# Designing a minibinder for a Rufibacter STAS/SEC14 domain-containing protein

Target sequence: MRLYSSHLLTLDYDPSTDILFTEWPSAHPYNLNEVDKALQILVETIRNYDVKRLLIDASQTKVDPDLDEERYKEIILRFAYDLMKTRLQKSARVLTADKAREARSQEIAQEVSQKTHLSVQSQSFATRSEAQAWLLE

Starting minibinder: MDKRKLFQIAVILFPFLLDFIDAKDPKMSDEERRRKLEEFAELAREQFGDEIYEMLRQLLEEYFRRR

All structures here are computer models, and every effect on binding is predicted from them rather than measured.

## Trial 1

Q: What does Phe7→Asn/Leu43→Ile/Tyr63→Ile do to the binder?

A: It is predicted to bind far worse than the template, the best design so far, which is initially the starting sequence. No reliable pose emerges. Phe7, in helix 1, normally nestles among target Val112, Leu118 and Val120, a greasy patch that probably suits asparagine poorly. Leu43 (against target Lys73 and Leu77) and Tyr63 (against target Ile108) could also be responsible.

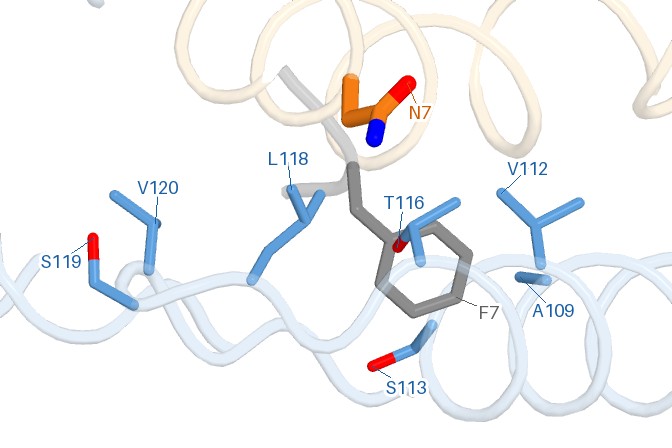
Phe7→Asn near target Val112, Leu118 and Val120, with the old side chain gray, the new one orange and target residues blue. Dashes in these pictures mark polar contacts in a single prediction; the text counts only contacts that most of the models share.

## Trial 2

Q: How does Gln8→Ser/Phe40→Trp fare?

A: The variant is less likely to bind, by the model. Gln8 hydrogen-bonds to the backbone of target Gln89; the shorter serine bonds to target Ser119 and Val120 instead, and neighboring Phe7 loses some packing. Trp40, in helix 2, keeps phenylalanine's contacts with target Lys73 and Leu77, so suspicion falls more on the serine.

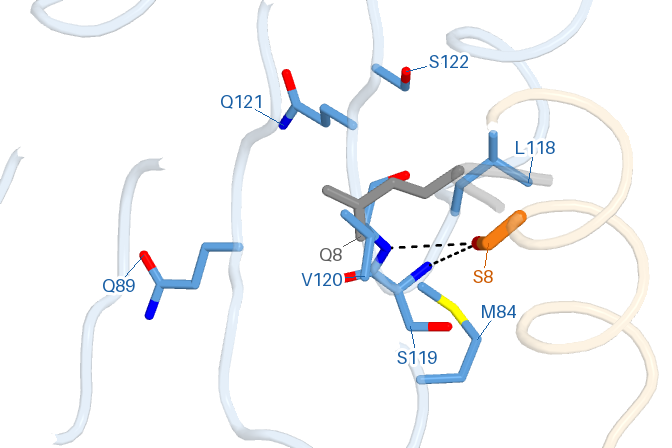
Gln8→Ser near target Gln89, Ser119 and Val120.

## Trial 3

Q: What follows from Ile12→Glu/Ala44→Ser/Leu59→Tyr?

A: The combination is predicted to destabilize the complex greatly. Glu12 replaces packing on target Ser91 with a hydrogen bond and pairs with target Arg93, while Ser44 presses on target Leu77. Tyr59 bonds to target Ser105 but leaves Val112. The binder shifts, and its Lys5 releases the backbone of target Thr86 and Leu88. The new polar bonds apparently cannot compensate.

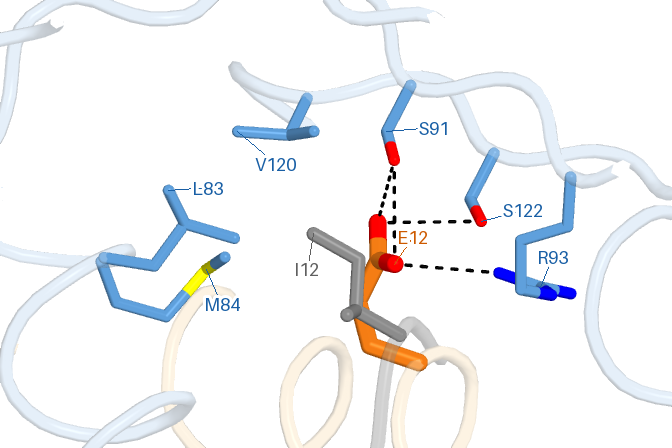
Ile12→Glu near target Ser91, Arg93 and Ser122.

## Trial 4

Q: And Ile9→Leu/Asp22→Glu/Glu62→Asp?

A: This design is inferior by the score. Leu9 keeps target Ala80 and Met84 but loses Leu83. Asp22 and Glu62 give up salt bridges to target Arg101 and Lys115, respectively. Both substitutions preserve charge, suggesting that side-chain length matters too.

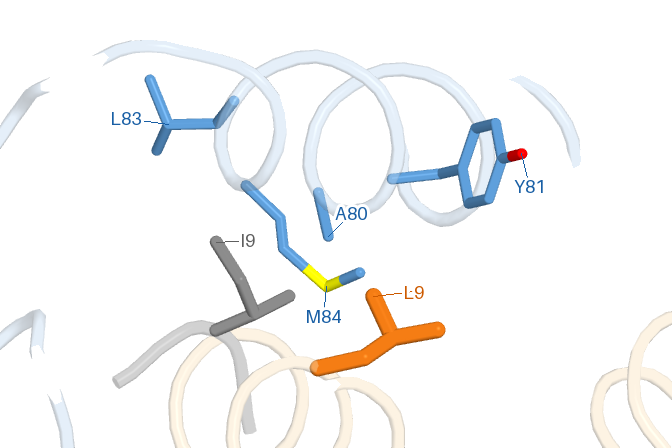
Ile9→Leu near target Ala80, Leu83 and Met84.

## Trial 5

Q: What happens with Ile9→Leu/Ile12→Leu/Leu43→Ala?

A: The binder is predicted to bind worse. Leu9 again misses target Leu83, Leu12 moves from target Ser91 to Met84, and little Ala43 only grazes target Lys73 and Leu77. The pose shifts, perhaps because the nonpolar face fits less snugly.

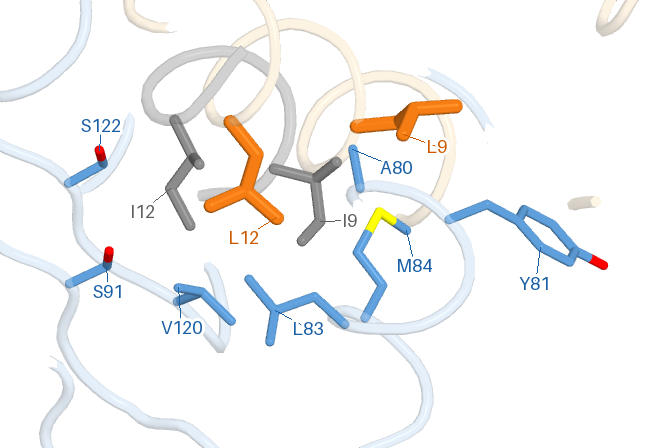
Ile9→Leu/Ile12→Leu near target Leu83, Met84 and Ser91.

## Trial 6

Q: Where does Ile12→Leu/Asp22→Tyr lead?

A: By the model, binding becomes less likely. Neutral Tyr22 lies against target Asp98, Lys99 and Glu102, forfeiting the salt bridge to Arg101. Leu12 again turns to target Met84, while binder Gln8 and Ile9 lose contacts. Either substitution could carry the cost.

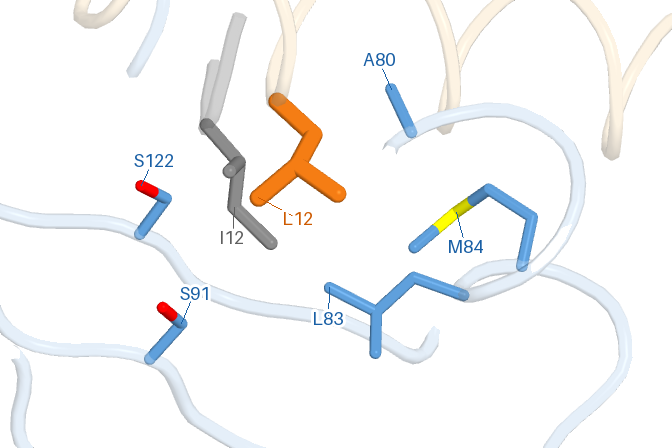
Ile12→Leu near target Met84 and Ser91.

## Trial 7

Q: What is the effect of Phe16→Trp/Leu18→Phe/Lys24→Thr?

A: The result is far inferior by the score, and the model finds no dependable placement. Phe16 fits against target Trp24, Ile56 and Arg93, where tryptophan may be too large. Threonine probably cannot reach the backbone of target Pro65 as Lys24 does. Leu18 has no steady partner to lose.

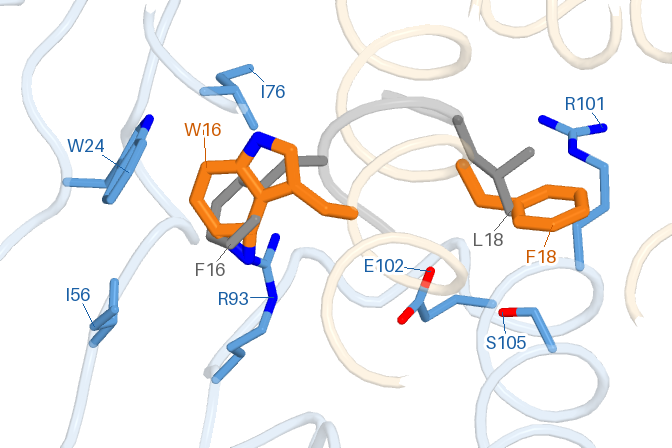
Phe16→Trp/Leu18→Phe near target Trp24, Ile56 and Arg93.

## Trial 8

Q: How about Gln8→Arg/Val11→Ala?

A: These substitutions are predicted to destabilize the complex severely, leaving its arrangement uncertain. Arginine may not reproduce Gln8's bond to the backbone of target Gln89, and alanine offers less surface than Val11 to target Ala109 and Ser122.

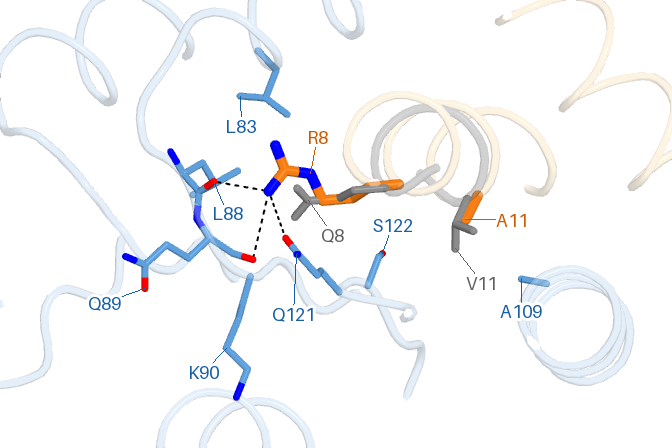
Gln8→Arg/Val11→Ala near target Gln89, Ala109 and Ser122.

## Trial 9

Q: What comes of Leu18→Tyr/Leu59→Val?

A: The design is much less likely to bind, by the model, and has no trustworthy pose. Leu59, in helix 3, rests on target Ile108 and Val112, which the shorter valine may struggle to reach. Leu18 lacks a consistent target contact, so the contacts cannot reveal tyrosine's role.

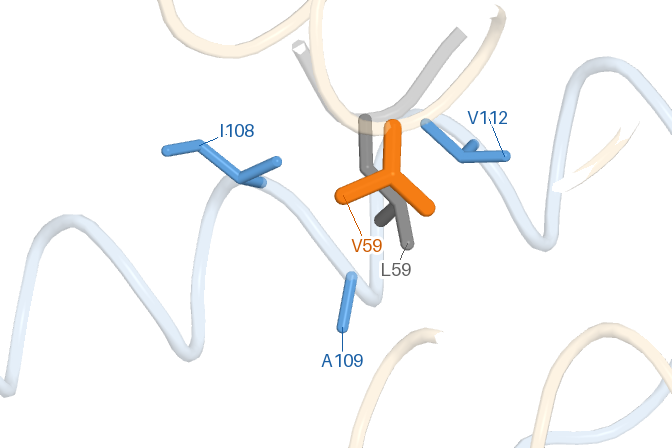
Leu59→Val, laid onto the template's pose, near target Ile108 and Val112.

## Trial 10

Q: How does Arg4→Ala/Leu6→Phe/Phe40→Tyr compare with the template?

A: It is predicted to bind much worse, with no convincing complex. Arg4 only brushes target Leu118, but Leu6 leans on target Met84, and Phe40 on target Lys73 and Leu77. A bulky ring at position 6 or a buried hydroxyl at 40 could disturb that packing.

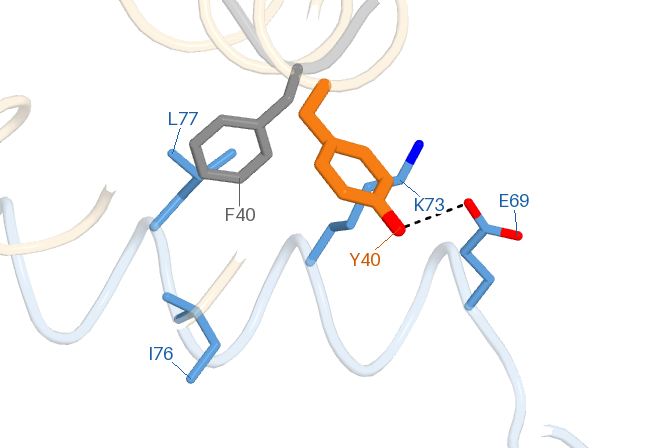
Phe40→Tyr near target Lys73, Ile76 and Leu77.

## Trial 11

Q: What does Phe20→Tyr/Tyr63→Phe bring?

A: By the score it is far inferior, and no pose can be trusted. Phe20 sits among target Leu67, Glu69 and Tyr72, possibly without room for a hydroxyl. Phe63 retains the ring that Tyr63 lays on target Ile108, making position 20 the likelier, though unproven, cause.

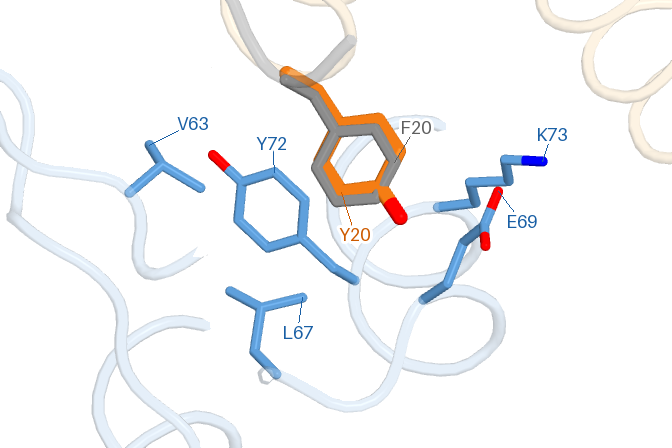
Phe20→Tyr near target Leu67, Glu69 and Tyr72.

## Trial 12

Q: What about Ala23→Leu/Leu43→Met?

A: The pair is predicted to destabilize the complex substantially. Leu23 still meets target Val63, and Met43 adds target Glu74 to Lys73 and Leu77, so local contacts do not explain the drop. Farther away, binder Lys5 loses its backbone partners, target Thr86 and Leu88, which may contribute.

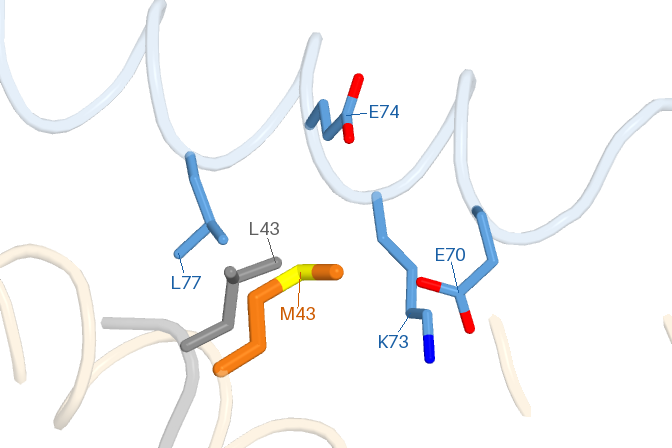
Leu43→Met near target Lys73, Glu74 and Leu77.

## Trial 13

Q: What results from Glu39→Met/Phe40→Met?

A: The model rates binding far less likely and cannot settle on a pose. Met39 ends a possible repulsion from target Glu69 but cannot form Glu39's salt bridge with target Lys73. Flexible Met40 may also cover target Lys73 and Leu77 less well than a ring.

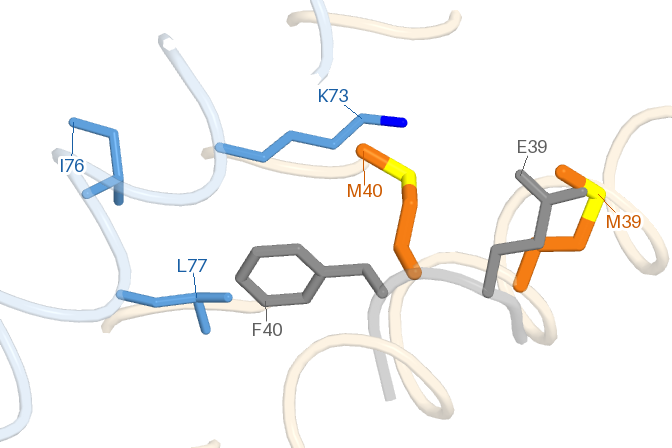
Glu39→Met/Phe40→Met near target Lys73 and Leu77.

## Trial 14

Q: How does Pro15→Gln/Phe40→Trp/Arg66→Ser fare?

A: It is predicted to bind far better and becomes the template. Pro15 packs on target Arg93, whereas Gln15 lightly touches that residue and nearby serines; removing proline may also steady helix 1. Trp40 trades target Leu77 for Tyr72. Ser66 gives up salt bridges to target Glu107 and Glu111 but hydrogen-bonds to Arg104, which arginine might repel. This trial cannot apportion the credit.

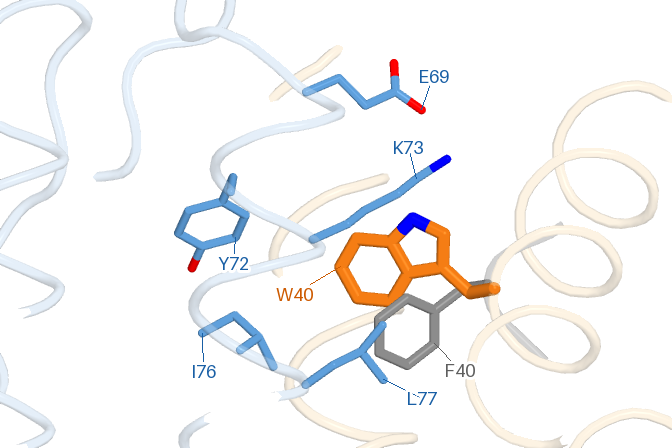
Phe40→Trp near target Tyr72, Lys73 and Leu77.

## Trial 15

Q: What does Ile12→Leu/Leu13→Ile do to this template?

A: The two designs are about equal by the score, so the template stays. Leu12, like isoleucine in this template, only skims the surface around target Ser91. Ile13 keeps target Ala80 and adds Leu77. These similar nonpolar side chains seem tolerated together here.

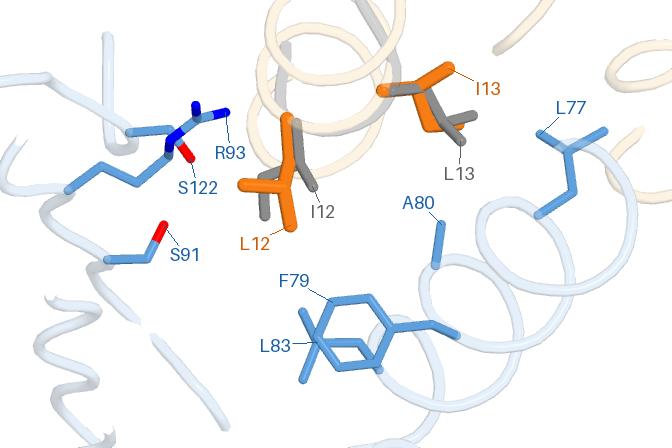
Ile12→Leu/Leu13→Ile near target Leu77, Ala80 and Ser91.

## Trial 16

Q: What happens with Trp40→Phe/Phe48→Met?

A: The pair is predicted to stabilize the complex and is carried forward. Restored Phe40 returns from target Tyr72 to Leu77, and binder Leu13 gains target Ile76 and Leu77. Met48 touches the same target residues as phenylalanine, Ala80, Tyr81 and Met84, perhaps adapting more easily. Neither substitution is isolated, but the earlier gain evidently survives without Trp40.

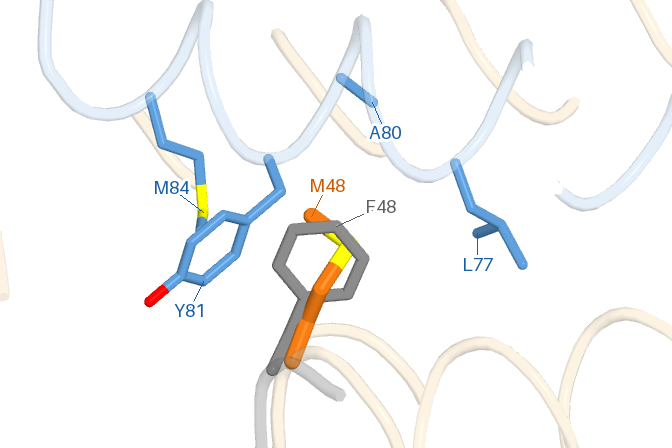
Phe48→Met near target Ala80, Tyr81 and Met84.

## The final design and what the target wants

The best design carries Pro15→Gln/Phe48→Met/Arg66→Ser. It has a confidently modelled interface and is predicted to bind far better than the starting design.

Final sequence: MDKRKLFQIAVILFQFLLDFIDAKDPKMSDEERRRKLEEFAELAREQMGDEIYEMLRQLLEEYFRSR

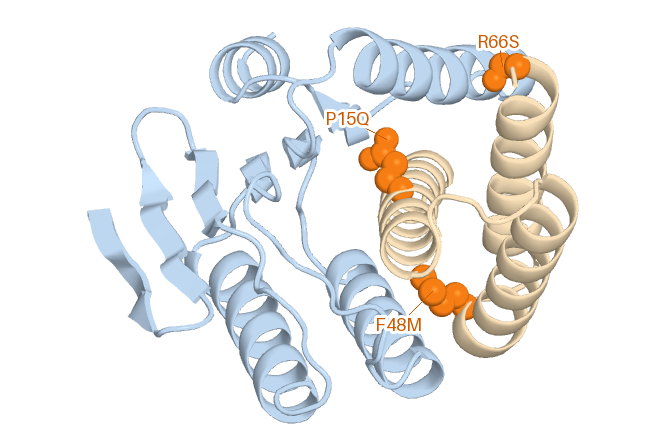
The final complex, with the target pale blue, the binder pale orange and side chains that differ from the start as orange spheres.

The predictions favor a closely fitted nonpolar face. Binder Phe7 meets target Val112, Leu118 and Val120, Phe16 meets target Trp24, and Phe20 meets target Leu67 and Tyr72. Binder Ile9, Leu13, Phe40, Leu43 and Met48 cover the target helix from Lys73 to Met84, while Leu59 and Tyr63 cover target Val112 and Ile108.

Around that face, they favor polar groups with suitable reach. Binder Lys5, Gln8 and Lys24 bond to the target backbone. Acidic Asp19 and Asp22 pair with target Arg101, and Glu62 with target Lys115. Neutral Gln15 and Ser66 bond to target Ser105 and Arg104, respectively.

The predictions discourage polar replacements at binder positions 7 and 12, larger rings at 16 and 20, shorter side chains at 8, 43 and 59, and losing the salt bridges at 22 and 62. Because these substitutions all come in combinations, each warning remains an inference.